# Designing a minibinder for a Bacteroidota DNA starvation/stationary phase protection protein

Target sequence: MNYLGLSRKEMAKTVDLLNDLLSNYHIYYQNLRNYHWNVEGKAFFDLHEQFEALYDDAKLKIDEIAERILTLRLRPVSKMSAYLERAEIKEAEITTNEMAMAETVLDNHRVLIANMREVIRAAGKVEDEGTIDMIGGFLGSLEKASWMLDAWHARKEAHATA

Starting binder sequence: SSKDKKRIAKLKKKLEKLEKRFETASSVEELDKLFEEMYDLMKEIESTKDKKEGDELWDRAFVLMVKIFMKFLKAASASSSSSSSDDDDDDDDD

In silico complex, binder last:
Amino acid sequence: MNYLGLSRKEMAKTVDLLNDLLSNYHIYYQNLRNYHWNVEGKAFFDLHEQFEALYDDAKLKIDEIAERILTLRLRPVSKMSAYLERAEIKEAEITTNEMAMAETVLDNHRVLIANMREVIRAAGKVEDEGTIDMIGGFLGSLEKASWMLDAWHARKEAHATA
Amino acid sequence: SSKDKKRIAKLKKKLEKLEKRFETASSVEELDKLFEEMYDLMKEIESTKDKKEGDELWDRAFVLMVKIFMKFLKAASASSSSSSSDDDDDDDDD
Repeated sequence: MNYLGLSRKEMAKTVDLLNDLLSNYHIYYQNLRNYHWNVEGKAFFDLHEQFEALYDDAKLKIDEIAERILTLRLRPVSKMSAYLERAEIKEAEITTNEMAMAETVLDNHRVLIANMREVIRAAGKVEDEGTIDMIGGFLGSLEKASWMLDAWHARKEAHATA
Repeated sequence: SSKDKKRIAKLKKKLEKLEKRFETASSVEELDKLFEEMYDLMKEIESTKDKKEGDELWDRAFVLMVKIFMKFLKAASASSSSSSSDDDDDDDDD
């Protein structure tokens, strides 16, 4: 049945990992919205728009991951309860502490990056270059986001002792 | 410190040139190139030892870096966002 030249059996591992990524992205997306709503004070001007840019990007990537799974003739996980159960990323606590926010988002980035590398590895075993290309683009973009937030966090941490 | 002050002045001129390029940058390729150059500049600024002027320059550069990245994300998504119709859940498939 596979007009891509790939069997369901061959794609099962890649799609399982894509569903893990889809699940982690949903929780990451909501964590960013939580922080966008709750950031205050001077941190608001530093982070409010960054969190929004990141969750707008996450929304688009969620759709791309789900559509890739469908393109592979398999079905994406589609329930919020299933996302919460599958995801390694946990729902963030409500806080106004911008340093805690940054640390949580950086940890979410770490989880997403690791999951993306697992997807690339699995897709490589079955020559699924379409998935590799898509996730490779996500990885590069997310690494930039991670570096920027880490640089902000490190700078603010250094100035807190002055 | 005299050496640091000359270095900071040179880095400030580099930043001013990048700020001007950002004003007209619109393509994904232009914005990605600007991001990479800003990354290199931020690393050069971090290596300065003058805390007051170096910190002020770093903060200014970081503002530009964030603007570049946010515009990059919007530019990268614009070509694919027109087909994102998640709120187009008409019950057509019955």

All structures and outcomes described here are computed predictions, plausible but untested by experiment.

## Helix 3 and its neighbors

Round 1. Pick the word for the V66G variant's predicted binding: stronger or weaker?

Result: Stronger, in the model. Val66, on binder helix 3, rests against target Gln50 and Met148. Glycine gives up the side chain and makes a backbone hydrogen bond to Gln50. The binder repositions, with its Asp55 drawing closer to target Arg155 and its Asp59 gaining a salt bridge to that arginine. Removing the branched side chain probably lets the helix seat better. V66G becomes the working design.

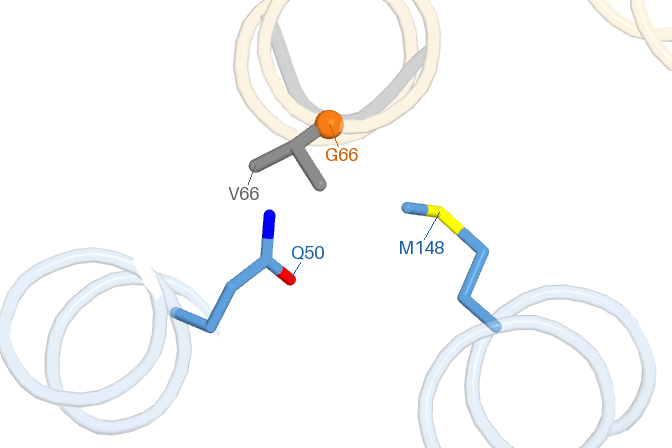
V66G near target Gln50 and Met148, with the old side chain gray, the new one orange and target residues blue. Here and below, any dashes link polar atoms that lie close in one sampled model; only those that persist from model to model count as bonds in the text.

Round 2. Suppose there is budget only for variants predicted to improve binding. Does M42A/L73Y qualify?

Result: It doesn't; predicted binding drops sharply. On helix 3, Leu73 lies against target Ala53 and Asp57, whereas tyrosine touches Leu60 instead. On helix 2, Ala42 meets target Trp147, which methionine only grazed. The binder moves, and its Phe35, Met65 and Phe69 each lose a contact. Tyrosine may be too bulky for leucine's site, but either substitution could be responsible.

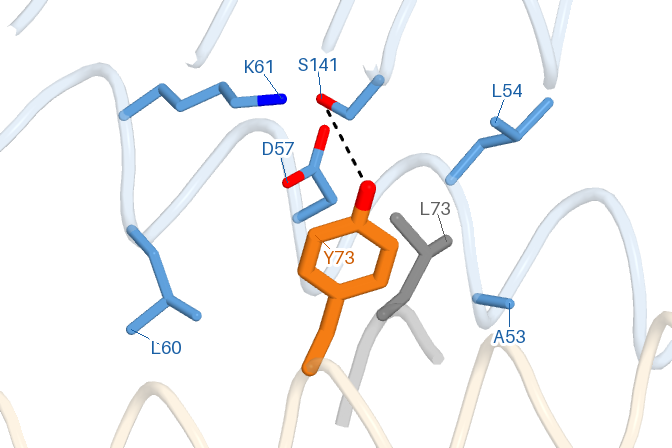
L73Y with target Ala53, Leu54, Asp57, Leu60, Lys61 and Ser141.

Round 3. Does F72M/D88H strengthen the modelled binding?

Result: No, predicted binding gets much weaker. Phe72 on helix 3 covers target Ser141 and Lys144, while methionine keeps only Lys144. Position 88, in the binder's acidic tail, has no lasting contact in either form. The binder shifts, breaking Asp59's salt bridge and bringing that residue near the like-charged target Asp46. Loss of the flat ring is the likelier cause, though it is not tested alone.

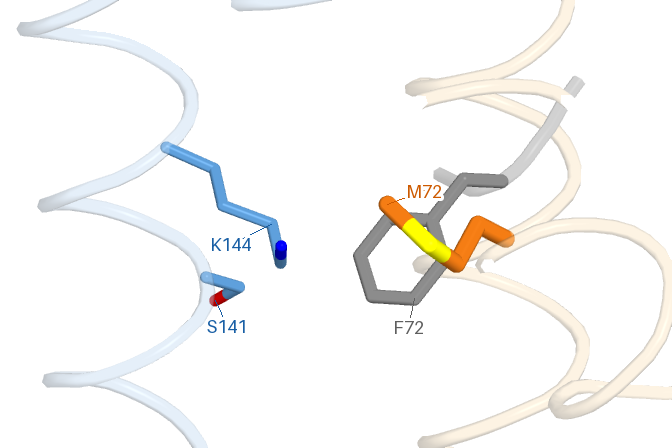
F72M beside target Ser141 and Lys144.

## Around target Arg155

Round 4. Does predicted binding survive E44Q/D59N intact?

Result: No, it weakens in the model. Asp59 on helix 3 pairs with target Arg155, and the uncharged asparagine finds no stable partner. Binder position 44, on helix 2, stays out of the interface. As the binder moves, its Asp55 also loses some of its hold on Arg155. The missing charge at 59 is a reasonable explanation, although both substitutions remove an acid.

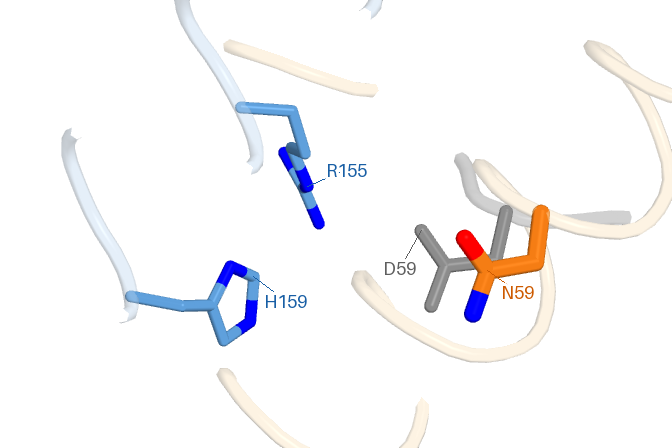
D59N near target Arg155 and His159.

Round 5. True or false: K51I strengthens predicted binding.

Result: False; predicted binding is essentially unchanged. Position 51 is in the loop between binder helices 2 and 3, and neither lysine nor isoleucine holds on to the target. Nearby, binder Asp55 and Trp58 give up close contact with target Arg155 and Ala151, respectively, at no evident cost. The working design still carries only V66G.

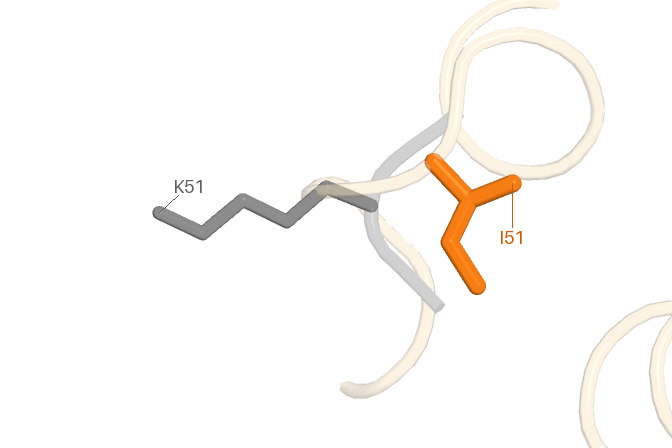
K51I, with no target residue close enough to draw.

Round 6. Does D55R/D59S impair the computed binding?

Result: Yes, predicted binding is severely impaired. Both helix 3 aspartates form salt bridges with target Arg155, and both bridges disappear. Arg55 retains only a backbone hydrogen bond, while Ser59 touches target Phe44. Binder Phe69 also loses target Leu54. Replacing two negative charges with a positive and a neutral residue plausibly makes this patch inhospitable to the target's arginine.

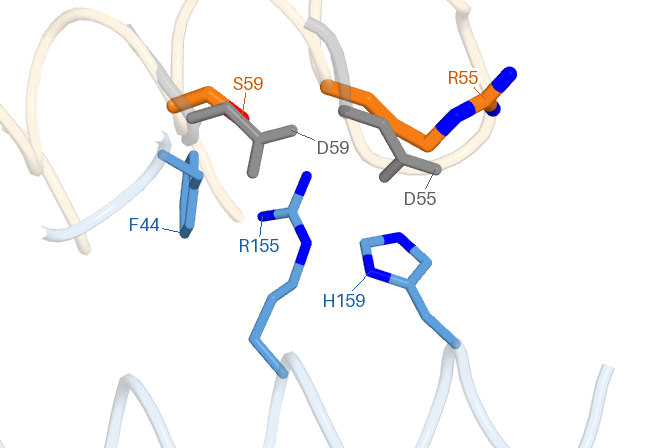
D55R and D59S with target Phe44, Arg155 and His159.

Round 7. Is the D55N/F72Y variant's predicted binding stronger or weaker?

Result: Neither; the two designs are predicted to be about equal. Asn55 forfeits the salt bridge to target Arg155 but still lies against it and keeps the backbone hydrogen bond. Tyr72 covers target Ser141 and Lys144 just as phenylalanine does. Unless the two effects cancel, the charge at 55 seems dispensable while Asp59 remains, and either ring suits position 72. Neither substitution is carried forward.

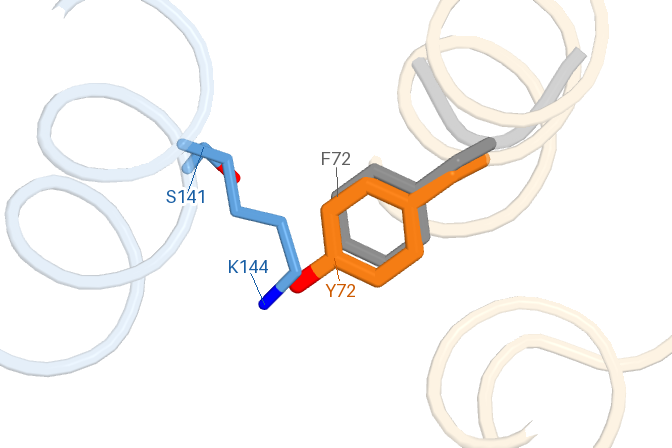
F72Y beside target Ser141 and Lys144.

## Beside target Trp147 and Met148

Round 8. With a budget reserved for predicted improvements, does Y39K/M65A make the cut?

Result: It does; predicted binding goes up. Tyr39 on helix 2 and Met65 on helix 3 both lean on target Trp147. Lys39 preserves that contact, while the small Ala65 meets target Met148 instead. Binder Phe35 and Met42 now reach Trp147 too.

Trimming bulk may let helix 2 close around the tryptophan, and lysine's long, flexible chain can lie along an aromatic ring. The gain belongs to the pair, and the working design becomes Y39K/M65A/V66G.

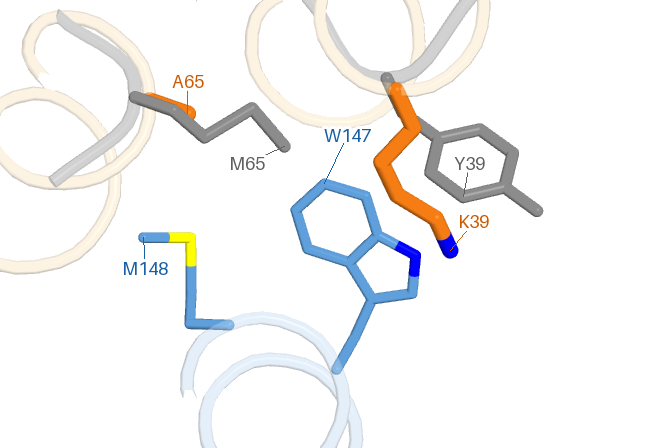
M65A and Y39K with target Trp147 and Met148.

## Along helix 3, toward target Phe44 and Gln50

Round 9. Does K12A/W58F strengthen predicted binding to the target?

Result: No, modelled binding gets weaker. Trp58 on helix 3 spans target Phe44, Ala151 and Arg155, but the smaller phenylalanine reaches only Arg155. Position 12, on helix 1, is outside the interface. The binder shifts and its Phe35 loses target Trp147. A new salt bridge from binder Glu36 to target Lys144 apparently does not compensate.

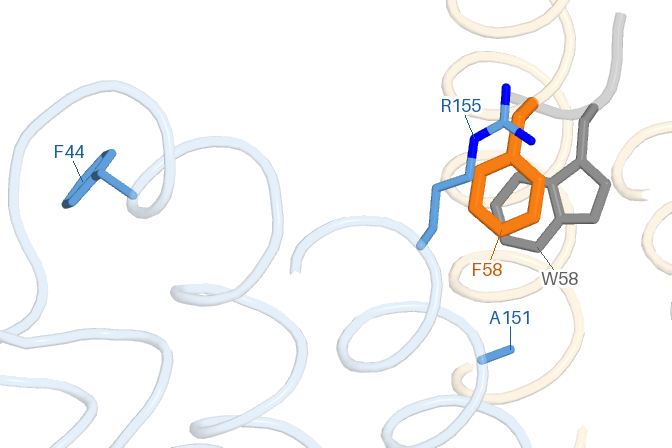
W58F near target Phe44, Ala151 and Arg155.

Round 10. Does the modelled binding come through T48I/W58F intact?

Result: No, it is predicted to weaken. Ile48 on helix 2 gains a backbone hydrogen bond to target Arg155, where threonine had no regular partner. Phe58 touches target Trp152 and Arg155 but misses Phe44 and Ala151. The binder again moves, and its Phe35 leaves target Trp147. Suspicion falls on W58F, the substitution shared with the previous round.

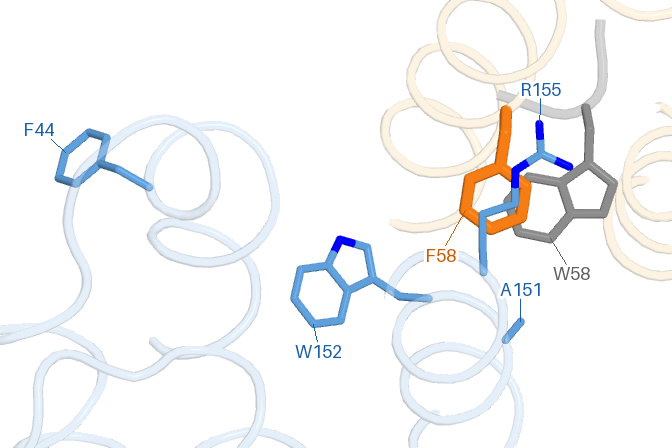
W58F among target Phe44, Ala151, Trp152 and Arg155.

Round 11. True or false: W58F/S77Q strengthens the computed binding.

Result: False; predicted binding gets weaker. Gln77, farther along helix 3, reaches target Leu60, which serine hardly brushed. In the altered placement, binder Glu46 also forms a salt bridge with target Arg155. Yet Phe58 once more exchanges target Phe44 and Ala151 for Trp152, and the added contacts do not appear to make up for the smaller ring.

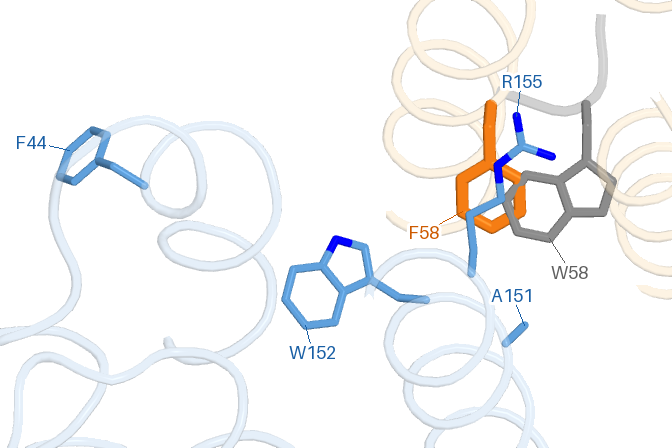
W58F with target Phe44, Ala151, Trp152 and Arg155.

Round 12. Does M70K impair predicted binding?

Result: No; predicted binding is left about where it was. Met70 on helix 3 touches target Gln50 and Ala53. Lysine keeps Ala53, presumably through its hydrocarbon stem, and binder Phe62 picks up Gln50 as the binder adjusts. Binder Trp58 loses target Phe44 and binder Asp55 loosens from target Arg155, so those contacts are not each essential. The working design keeps Met70.

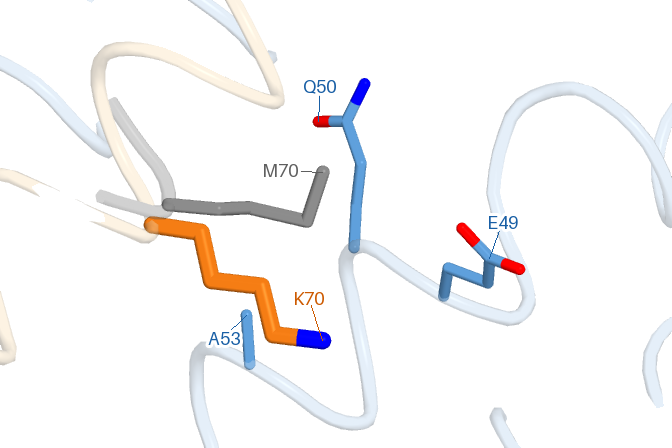
M70K near target Glu49, Gln50 and Ala53.

Round 13. Pick the word for predicted binding with W58F alone: stronger or weaker?

Result: Weaker, in the model. Phe58 again keeps only target Arg155. The binder shifts, and its Asp59 leaves target Phe44 and approaches the like-charged Asp46. With no accompanying substitution, the loss can be assigned to W58F. Since earlier variants give up Trp58's Phe44 or Ala151 contact individually without harm, the overall breadth of tryptophan's double ring is probably what counts.

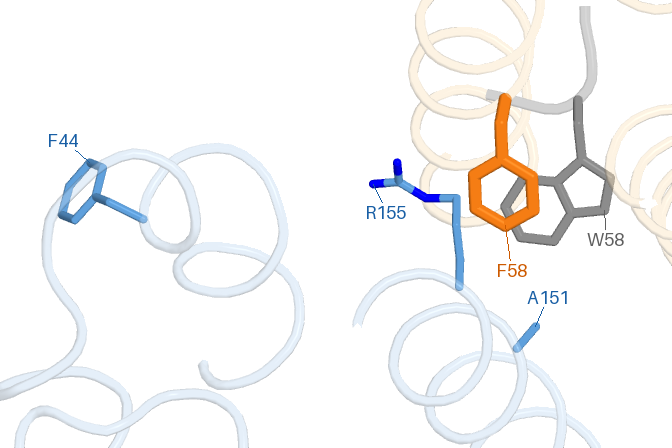
W58F alongside target Phe44, Ala151 and Arg155.

## The tail and the faces of helices 2 and 3

Round 14. Only variants with better predicted binding get funded. Does S82V qualify?

Result: It doesn't; predicted binding is flat. Position 82 lies in the serine-rich stretch after binder helix 3. Neither serine nor valine makes a persistent contact, so the added hydrophobic surface has nothing on the target to cover. Ser82 stays.

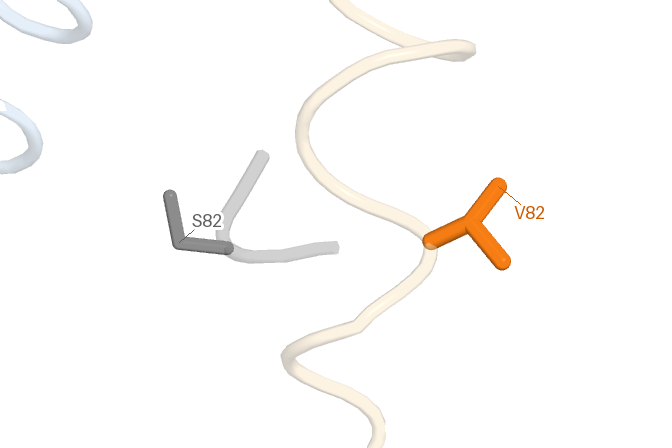
S82V, with the old binder overlaid on the new pose and no target residue near enough to draw.

Round 15. Does F62M/M70R strengthen the modelled binding?

Result: No, predicted binding stays about the same. Phe62 on helix 3 nestles among target Phe44, Phe45, Met148 and Trp152, and methionine retains all but Phe44. Arg70 keeps target Ala53 while adding a salt bridge to Glu49 and a hydrogen bond to Gln50. Binder Trp58 loses target Phe44, and binder Asp55 loosens from target Arg155. Gains and losses may cancel, and the pair is not adopted.

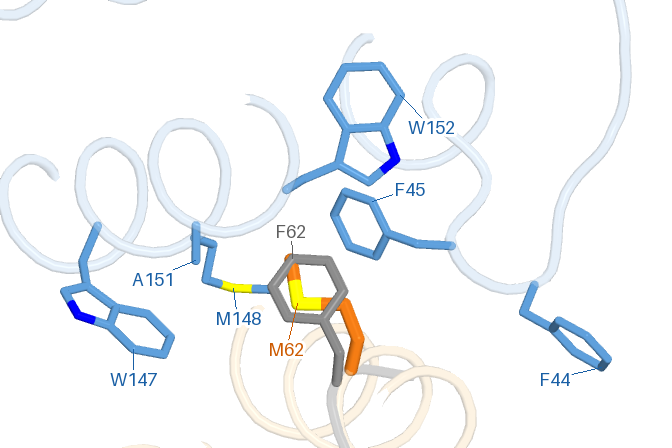
F62M among target Phe44, Phe45, Trp147, Met148, Ala151 and Trp152.

Round 16. Does predicted binding survive K39Y/G66V intact?

Result: No, it weakens greatly in the model. Both substitutions restore starting residues while Ala65 remains. Tyr39 touches target Trp147 as lysine does. Val66 presses on target Gln50, where glycine only skims Phe45, Gln50 and Met148. Binder Phe62 loses target Phe44, and binder Ala65 loses target Met148. Valine may prop helix 3 away, consistent with round 1, though tyrosine could contribute too.

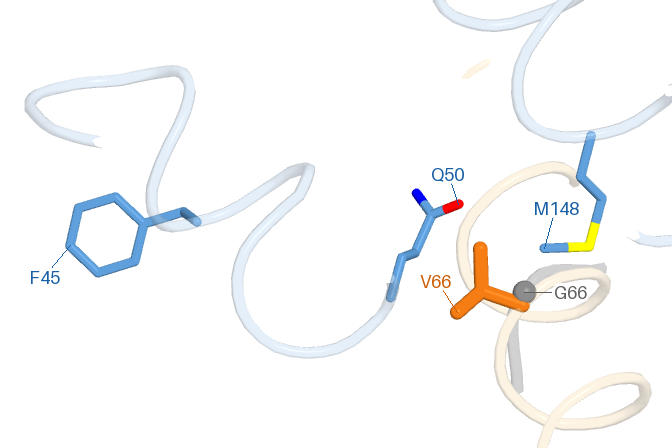
G66V near target Phe45, Gln50 and Met148.

Round 17. True or false: D90R strengthens predicted binding.

Result: False; predicted binding is essentially unchanged. Position 90 is in the binder's acidic tail, and neither aspartate nor arginine settles against the target. Reversing a charge that has no partner seems to matter little, and Asp90 stays.

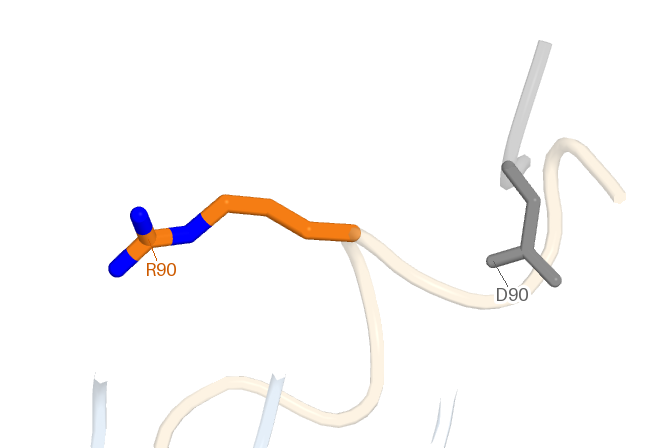
D90R, with the old binder overlaid on the new pose and no target residue within drawing range.

Round 18. Does K39I impair the computed binding?

Result: Yes, predicted binding is badly impaired. Isoleucine on helix 2 still touches target Trp147, but the binder shifts, its Phe35 loses that tryptophan, and its Asp55 loosens from target Arg155. These changes alone do not explain so large a drop. The stiff, branched side chain may fit the ring less well than lysine, or lysine's positive charge may matter.

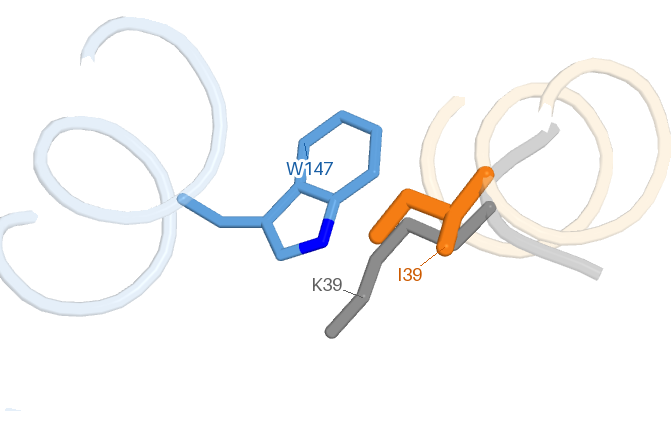
K39I against target Trp147.

## What this target wants from a binder

The best design is Y39K/M65A/V66G, reached in round 8. It is predicted to bind far better than the starting design, and its modelled interface is a confident one.

Final binder sequence: SSKDKKRIAKLKKKLEKLEKRFETASSVEELDKLFEEMKDLMKEIESTKDKKEGDELWDRAFVLAGKIFMKFLKAASASSSSSSSDDDDDDDDD

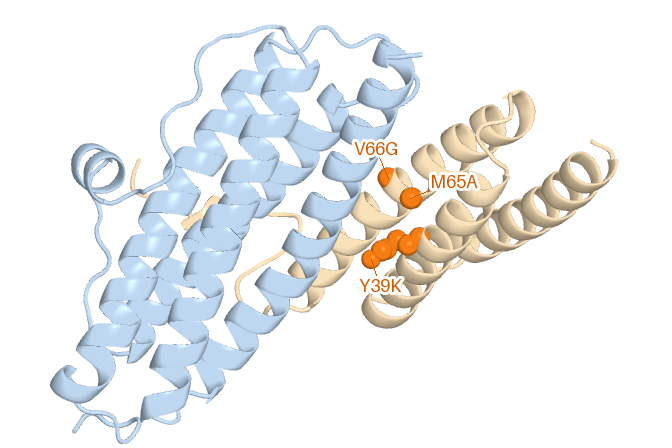
The whole final complex, with the target pale blue, the binder pale orange and side chains that differ from the start as orange spheres.

The predictions favor a helix 3 face that combines large hydrophobic side chains with very small ones. Binder Trp58 spans target Phe44, Ala151 and Arg155, and phenylalanine falls short there every time. Binder Phe62 sits among target Phe44, Phe45, Met148 and Trp152, while binder Phe69, never varied, meets target Leu54, Lys144, Ala145 and Met148. Between them, glycine is favored at 66, and alanine at 65 works in combination with Lys39. Farther along, the results suggest an aromatic ring at 72 and leucine at 73, although both positions change only in paired substitutions.

On helix 2, the predictions favor lysine at 39, joining binder Phe35 and Met42 around target Trp147, with binder Asp32 paired to target Lys144. Near target Arg155 they favor negative charge, apparently more at binder position 59 than at 55.

The predictions argue against shrinking Trp58, putting valine at 66 or isoleucine at 39, and stripping both acids from the Arg155 patch. Position 70 accepts methionine, lysine or, alongside Met62, arginine. Substitutions at loop and tail positions 51, 82 and 90 bring no predicted gain.